# Minibinder variants against a Prunus PB1 domain-containing protein

Target sequence: MSRLTILISYGGSWVHSTYTNGKTKGVLVPEKITLEELRNKVYDITNLDPNKYEITMKVIYDSTKNAWPVDIVDDDDVKFFITESILSSYKIPLCITLKQRQSNQQATIDFRQLPMSVDPNYLGEEEL

Starting binder: NRELERAARFEKSFPRRSGIEVDENGDVTIPSENVKKARKAVSVYKSMGFDSSILRKAEAALAAQ

The two are predicted to dock like this:
Amino acid sequence: MSRLTILISYGGSWVHSTYTNGKTKGVLVPEKITLEELRNKVYDITNLDPNKYEITMKVIYDSTKNAWPVDIVDDDDVKFFITESILSSYKIPLCITLKQRQSNQQATIDFRQLPMSVDPNYLGEEEL
Amino acid sequence: NRELERAARFEKSFPRRSGIEVDENGDVTIPSENVKKARKAVSVYKSMGFDSSILRKAEAALAAQ
């Protein structure tokens, strides 16, 4: 089974198109790794409890300042990331952020939590 | 629209990784200095399960080498 080393950056945060203040670890993974396996690998190396934390994985493929981070949310996104990592002259970091899960994951919106200043133009359609 | 974004990302990335040139008609040429690079890129993309018009044209251009 063919494997490659990917870089995983974690513990940092995004400022526009720059992931800052993270740690980076090289991790050997199968080239055909699935999203679920990749997520599990991330939880293992970060020592995070999956029941308490939700992770988000993002990549910047293009170094221009107009490039936005690309979400890695399904197997096709992983496949493309692996392919780019094989072919790139430098290692492209997979950048991790996290959000603490609520102990009771309600599907209903809490009306007291709705933002009073929601800006429809900010809703992130341009992030991609 | 994730599928449009994926397609655009592939269309930008594949020529960069392979070193092929694509003209205004979508036809592919491979500079002689990039033949080895293009063979590697085509091989990797195919092994990962990608398929596209530009990839098939690059493969055909390589076969003509």

All structures and binding outcomes here come from computation, not measurement.

## Ser13Pro + Ala41Gln + Phe50Asn

For binding to the target, Ser13Pro + Ala41Gln + Phe50Asn is predicted to be strongly detrimental. In the starting binder, Ser13 hydrogen-bonds to target Glu84, Ala41 touches target Leu87, and loop residue Phe50 lies against target Lys79, Phe80 and Thr83. The variant cannot be placed reliably. Proline may disrupt helix 1, and the other replacements put polar groups at nonpolar contacts. The starting binder remains the parent, meaning the best design so far.

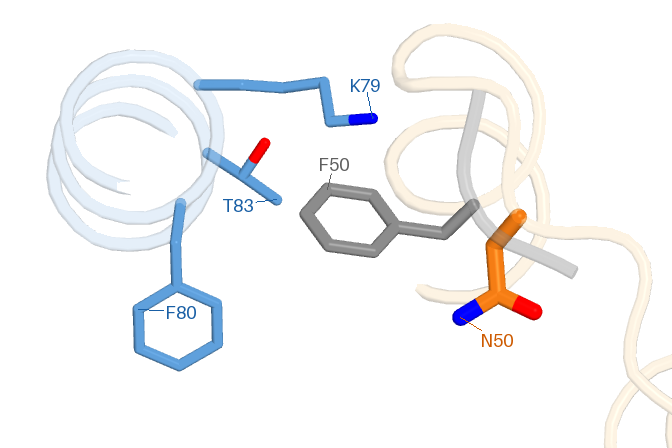
Phe50Asn, overlaid on the parent's pose, with the old side chain gray, the new one orange, and target Lys79, Phe80 and Thr83 blue. Throughout, dashed lines are the polar contacts of just the one model drawn; the discussion ignores those that don't recur across predictions.

## Arg9Phe + Met48Lys

With Arg9Phe + Met48Lys, predicted association is strongly disfavored relative to the parent. Binder Arg9 originally meets target Tyr61, Val70 and Phe80, while Met48 meets target Lys32, Lys79 and Ile82. No dependable pose emerges. A lysine among target lysines could be repelled, though Arg9Phe may also contribute. Neither is kept.

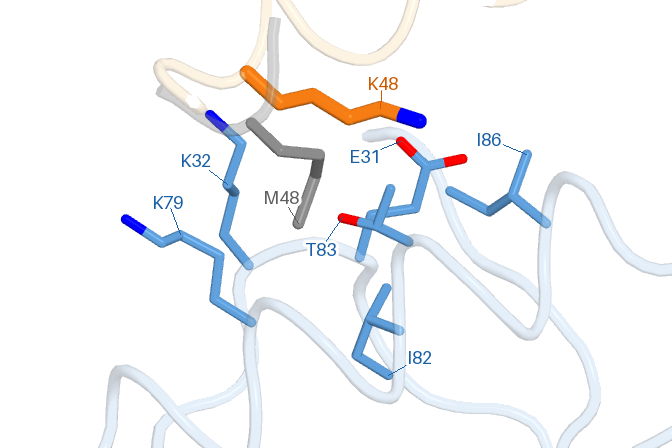
Met48Lys, overlaid on the parent's pose, with target Lys32, Lys79 and Ile82.

## Phe10Asn

Should the binder carry Phe10Asn, its affinity is expected to fall sharply. Phe10, in helix 1, only grazes target Phe80, yet the variant has no reliable pose. So slight a contact does not explain the loss; the ring may instead support the binder's own fold. The parent stands.

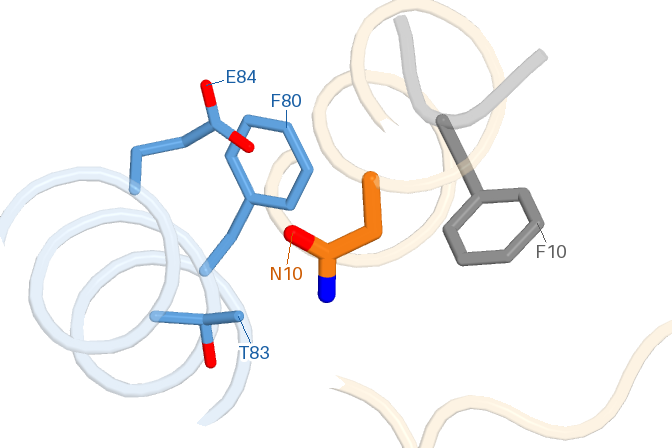
Phe10Asn, overlaid on the parent's pose, with target Phe80, Thr83 and Glu84.

## Arg2Tyr

If we introduce Arg2Tyr, we see looser predicted binding. Arg2, at the start of helix 1, forms a salt bridge with target Asp77, whereas tyrosine finds no lasting partner. This acidic patch appears to prefer a positive charge, and Arg2 stays.

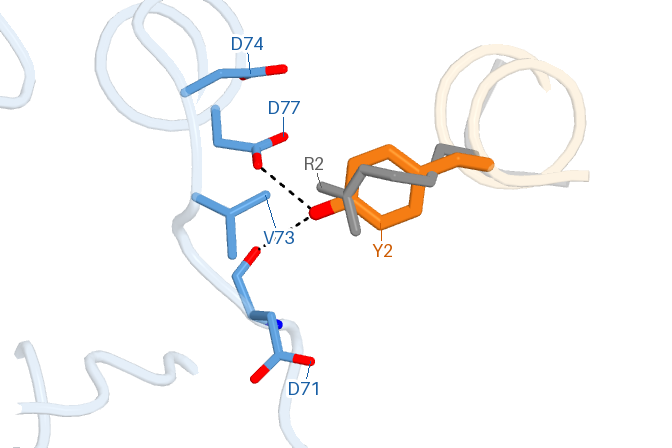
Arg2Tyr with target Asp71, Val73, Asp74 and Asp77.

## Arg2Ala + Ser13Tyr + Arg17Gln

Arg2Ala + Ser13Tyr + Arg17Gln is predicted to be detrimental. Ala2 loses the salt bridge to target Asp77, and Gln17 trades the one to target Glu84 for hydrogen bonds to it and target Ser88. Tyr13 gives up serine's hydrogen bond but contacts target Tyr61 as well as Phe80. The lost charges could mask a benefit from that packing. None is kept.

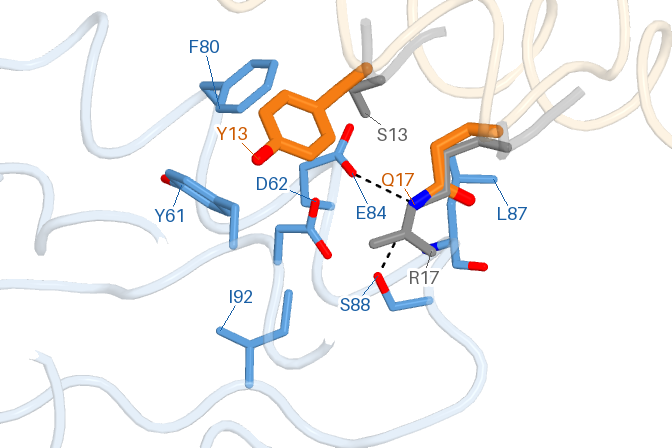
Arg17Gln and Ser13Tyr with target Tyr61, Phe80, Glu84, Leu87 and Ser88.

## Lys12Leu + Ala41Glu

For the binder carrying Lys12Leu + Ala41Glu, modelled association is much less favorable than the parent's. Leucine cannot reproduce Lys12's salt bridge to target Asp62, and glutamate brings bulk and charge where Ala41 meets target Leu87. The pose is too uncertain to separate these effects, and both are dropped.

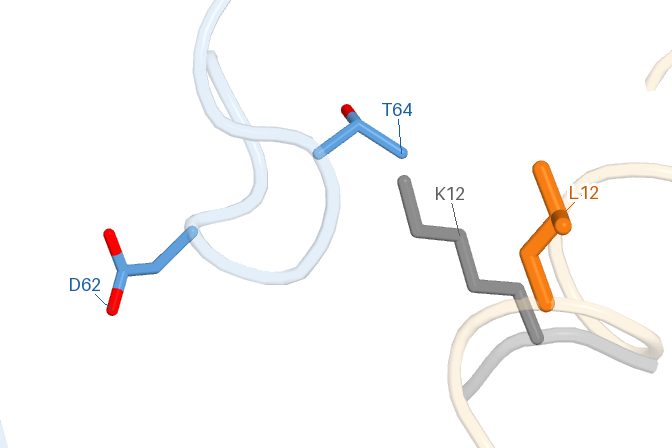
Lys12Leu with target Asp62 and Thr64.

## Arg16Ala + Tyr45Arg + Ser47Glu

With Arg16Ala + Tyr45Arg + Ser47Glu, affinity is expected to fall. Ala16 loses its salt bridge to target Glu84, while Arg45 gains one and still touches target Thr83 and Leu87. Position 47 keeps its backbone hydrogen bond to target Lys32. The new salt bridge may not make up for the old one and the tyrosine ring. The parent is unchanged.

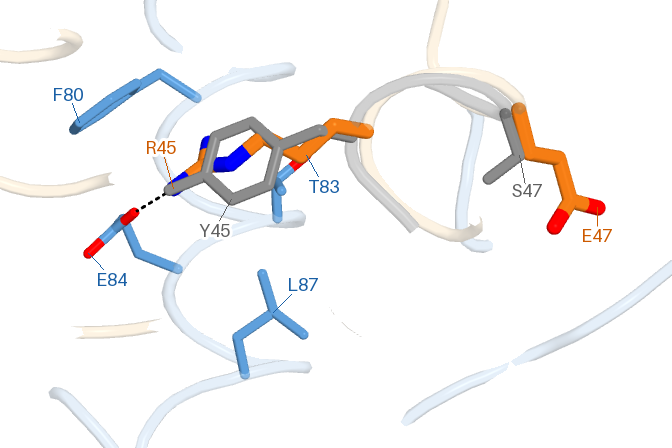
Tyr45Arg and Ser47Glu with target Phe80, Thr83, Glu84 and Leu87.

## Phe10Met + Arg16Glu + Tyr45Trp

Introducing Phe10Met + Arg16Glu + Tyr45Trp gives much looser predicted binding. No trustworthy pose remains. Target Glu84 plausibly suffers twice, since binder position 16 turns from attractive to repulsive and tryptophan lacks Tyr45's hydrogen-bonding hydroxyl. Losing the Phe10 ring may matter too. All are discarded.

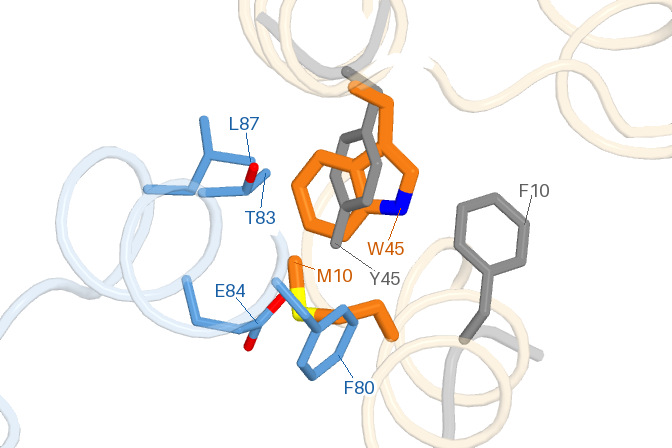
Tyr45Trp and Phe10Met, overlaid on the parent's pose, with target Phe80, Thr83, Glu84 and Leu87.

## Asn1Ser + Ser47Glu

For binding to the target, Asn1Ser + Ser47Glu is predicted to be beneficial. Position 1 makes no lasting contact before or after, and Glu47, in helix 2, retains the backbone hydrogen bond to target Lys32. Neighboring binder Met48 gains contact with target Thr83. The helix may sit slightly better, but the contacts do not clearly explain the gain. This variant becomes the parent.

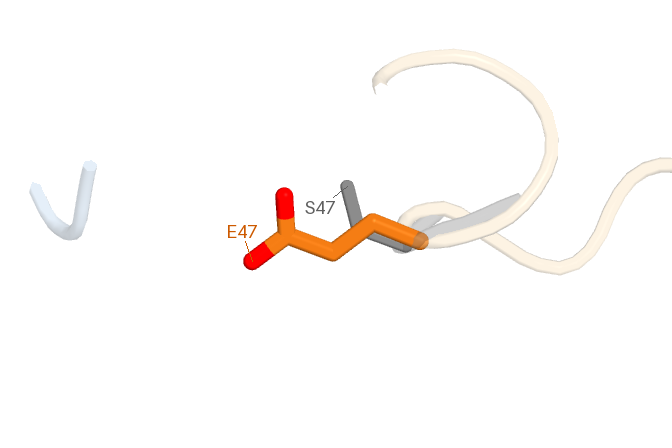
Ser47Glu, with no target residue near enough to draw.

## Arg2Tyr

With Arg2Tyr on the new parent, predicted association is disfavored. Tyr2 now touches target Val73 and hydrogen-bonds to target Asp77, and binder Arg6 gains a salt bridge to target Asp76. These apparently do not make up for Arg2's charge, so arginine stays.

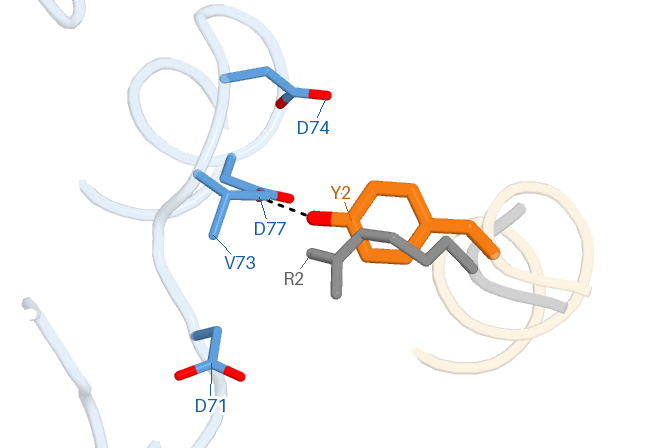
Arg2Tyr with target Asp71, Val73, Asp74 and Asp77.

## Ser13Ile

Should the binder carry Ser13Ile, its affinity is expected to rise. Serine's hydrogen bond to target Glu84 gives way to isoleucine nestling against target Tyr61 and Phe80, and binder Arg16 gains a salt bridge to target Asp62. Covering these rings with a nonpolar side chain seems worth more than the hydrogen bond. Tyr13 reached them too, but alongside the loss of two arginines. Ile13 joins the parent.

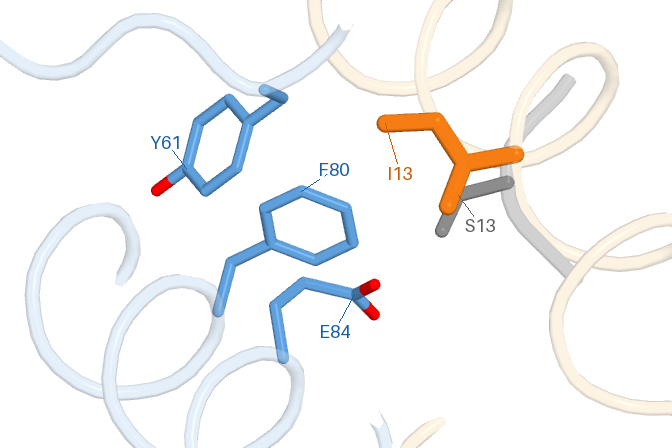
Ser13Ile with target Tyr61, Phe80 and Glu84.

## Phe10Asn

If we introduce Phe10Asn into this parent, we see much looser predicted binding. The light touch on target Phe80 disappears. Binder Arg9 leaves target Tyr61 and Val70 for Asp76, and binder Met48 loses target Thr83. Changes in both helices suggest that Phe10 helps position them here. It is retained.

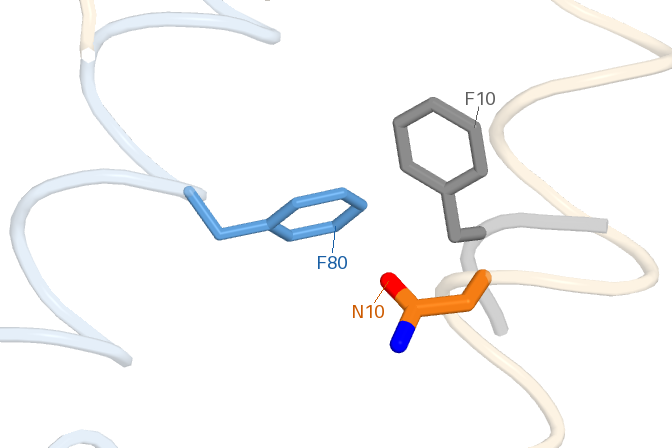
Phe10Asn with target Phe80.

## Arg2Tyr + Lys40Arg

Arg2Tyr + Lys40Arg is predicted to be strongly detrimental. Arg40, in helix 2, keeps lysine's contact with target Leu87 and adds a hydrogen bond to the backbone of target Ile86. Tyr2 again reduces the salt bridge with target Asp77 to a hydrogen bond, making it the likelier culprit given its earlier results. Neither is kept.

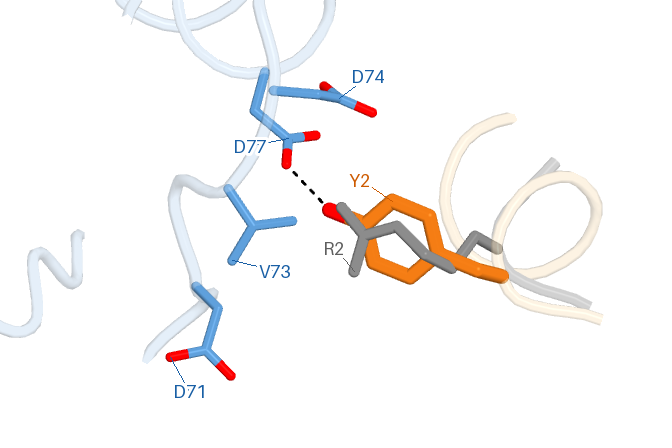
Arg2Tyr with target Asp71, Val73, Asp74 and Asp77.

## Phe10Tyr + Tyr45Ser + Phe50Val

For the binder carrying Phe10Tyr + Tyr45Ser + Phe50Val, modelled association is strongly disfavored. Tyr10 makes fuller contact with target Phe80, but binder Ile13 loses that ring. Ser45 only brushes target Thr83 and Leu87 and no longer bonds to target Glu84, while Val50 loses hold of target Lys79, Phe80 and Thr83. The smaller side chains probably leave the target helix poorly covered. The parent stands.

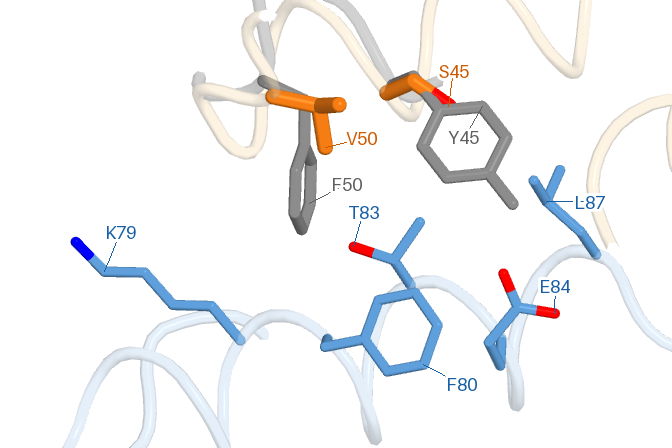
Tyr45Ser and Phe50Val with target Lys79, Phe80, Thr83, Glu84 and Leu87.

## Arg2Tyr

With Arg2Tyr alone on this parent, affinity is expected to fall sharply. A hydrogen bond to target Asp77 is all that replaces the salt bridge. Tyrosine has now fared worse on each parent, consistent with a need for positive charge, and Arg2 remains.

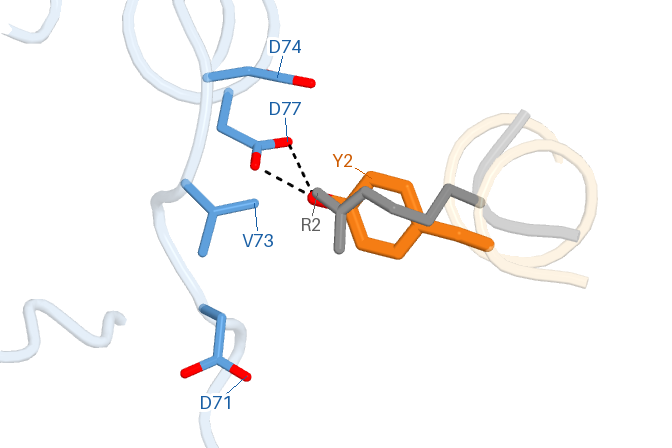
Arg2Tyr with target Asp71, Val73, Asp74 and Asp77.

## Ser53Ala

Introducing Ser53Ala leaves predicted binding about steady. This helix 3 position has no lasting target contact with either side chain, which probably explains the tolerance. The parent keeps serine.

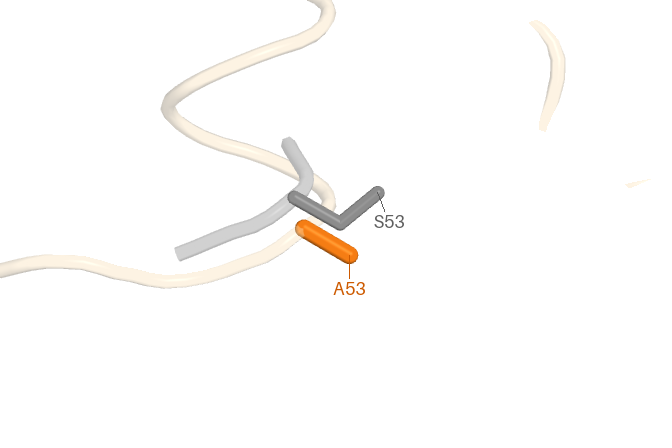
Ser53Ala, with no target residue near enough to draw.

## Phe10Asn + Lys40Arg

For binding to the target, Phe10Asn + Lys40Arg is predicted to be strongly detrimental. Arg40 simply preserves the contact with target Leu87, while Asn10 loses target Phe80. Binder Arg9 again moves from target Tyr61 and Val70 to Asp76, and binder Lys12 loses its salt bridge to target Asp62. The result resembles Phe10Asn alone, and the pair is not adopted.

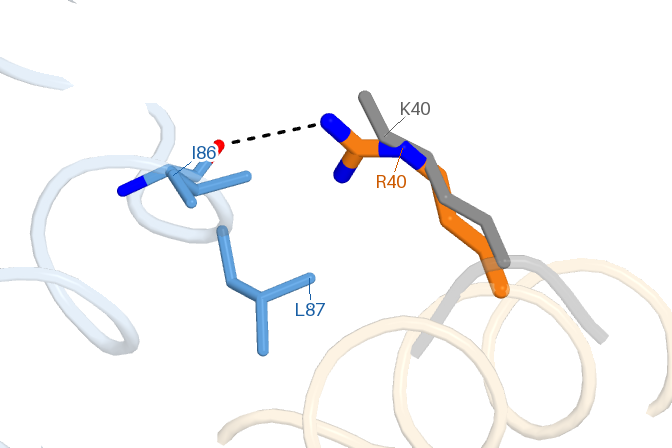
Lys40Arg with target Ile86 and Leu87.

## Arg6Asn + Arg17His + Tyr45Trp

With Arg6Asn + Arg17His + Tyr45Trp, predicted association is strongly disfavored relative to the parent. Asn6 forfeits salt bridges to target Asp74 and Asp77, and His17 offers target Glu84 a hydrogen bond in place of a salt bridge. Trp45 reaches target Phe80 but no longer bonds to Glu84. Weaker pairing with the target's acids plausibly outweighs the added packing. None is kept.

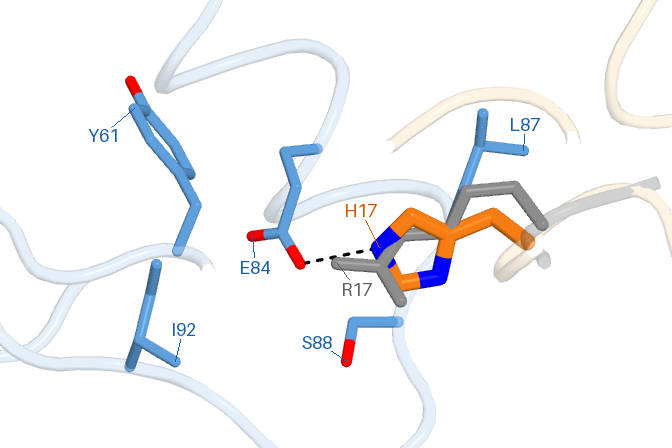
Arg17His with target Glu84, Leu87 and Ser88.

## Phe10Asn + Phe14Met + Lys40Arg

Should the binder carry Phe10Asn + Phe14Met + Lys40Arg, its affinity is expected to rise. Asn10 loses target Phe80, but Met14 now rests against it, where Phe14 had no lasting contact. Arg40 only skims target Ile86 and Leu87. Binder Ala8 gains target Trp68, and binder Arg6 switches from target Asp74 to Asp76.

Phe14Met is the only difference from the much poorer Phe10Asn + Lys40Arg variant, so it accounts for the reversal in this background. Flexible methionine may use space vacated by Phe10, though it is never tested alone. All three replacements are kept.

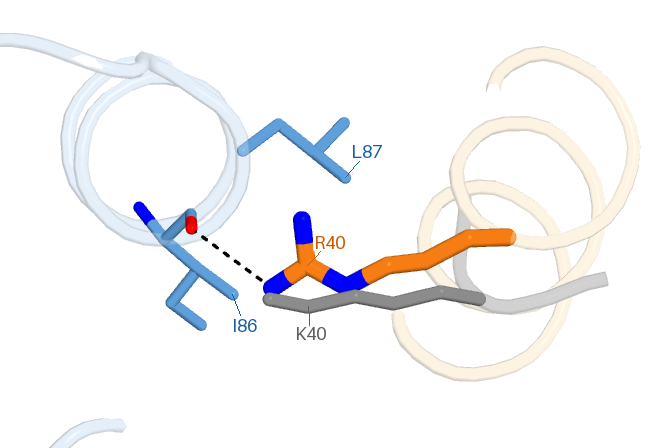
Lys40Arg with target Ile86 and Leu87.

## What the predictions favor

The best design carries Asn1Ser + Phe10Asn + Ser13Ile + Phe14Met + Lys40Arg + Ser47Glu. It has a confidently modelled interface and is predicted to bind far better than the starting binder.

Final binder: SRELERAARNEKIMPRRSGIEVDENGDVTIPSENVKKARRAVSVYKEMGFDSSILRKAEAALAAQ

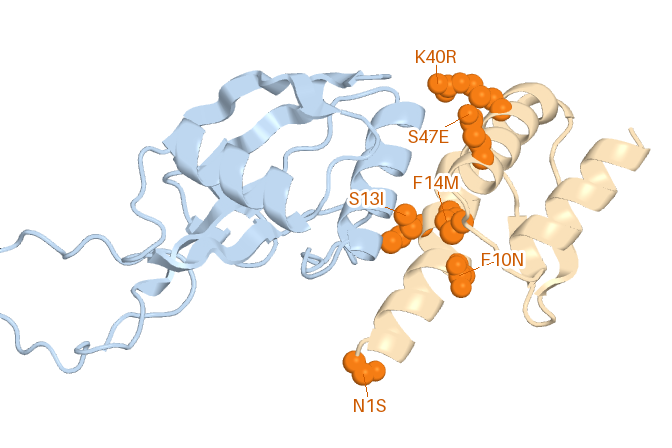
The final complex, with the target pale blue, the binder pale orange, and side chains that differ from the start as orange spheres.

The predictions favor nonpolar cover over the target's aromatic patch and adjoining helix. Binder Ile13 meets target Tyr61, Trp68 and Phe80, with Met14 also on Phe80. Binder Tyr45, Met48 and Phe50 gather around target Thr83, while Ala41 and Val44 meet target Leu87. Tyr45 is well suited because it both packs and hydrogen-bonds to target Glu84.

Around this center, the predictions favor positive charges. Binder Arg2, Arg6 and Arg9 serve the patch of target Asp74, Asp76 and Asp77, Arg16 pairs with target Asp62, and Arg17 with target Glu84. Binder Glu5 remains near target Asp71, a possible repulsion that is untested.

The clearest things to avoid are tyrosine in place of binder Arg2, and asparagine at position 10 without the accompanying Met14. Combined replacements also caution against removing the other arginines, shrinking Tyr45 or Phe50, putting proline in helix 1, placing larger polar side chains at position 41, or putting lysine at position 48.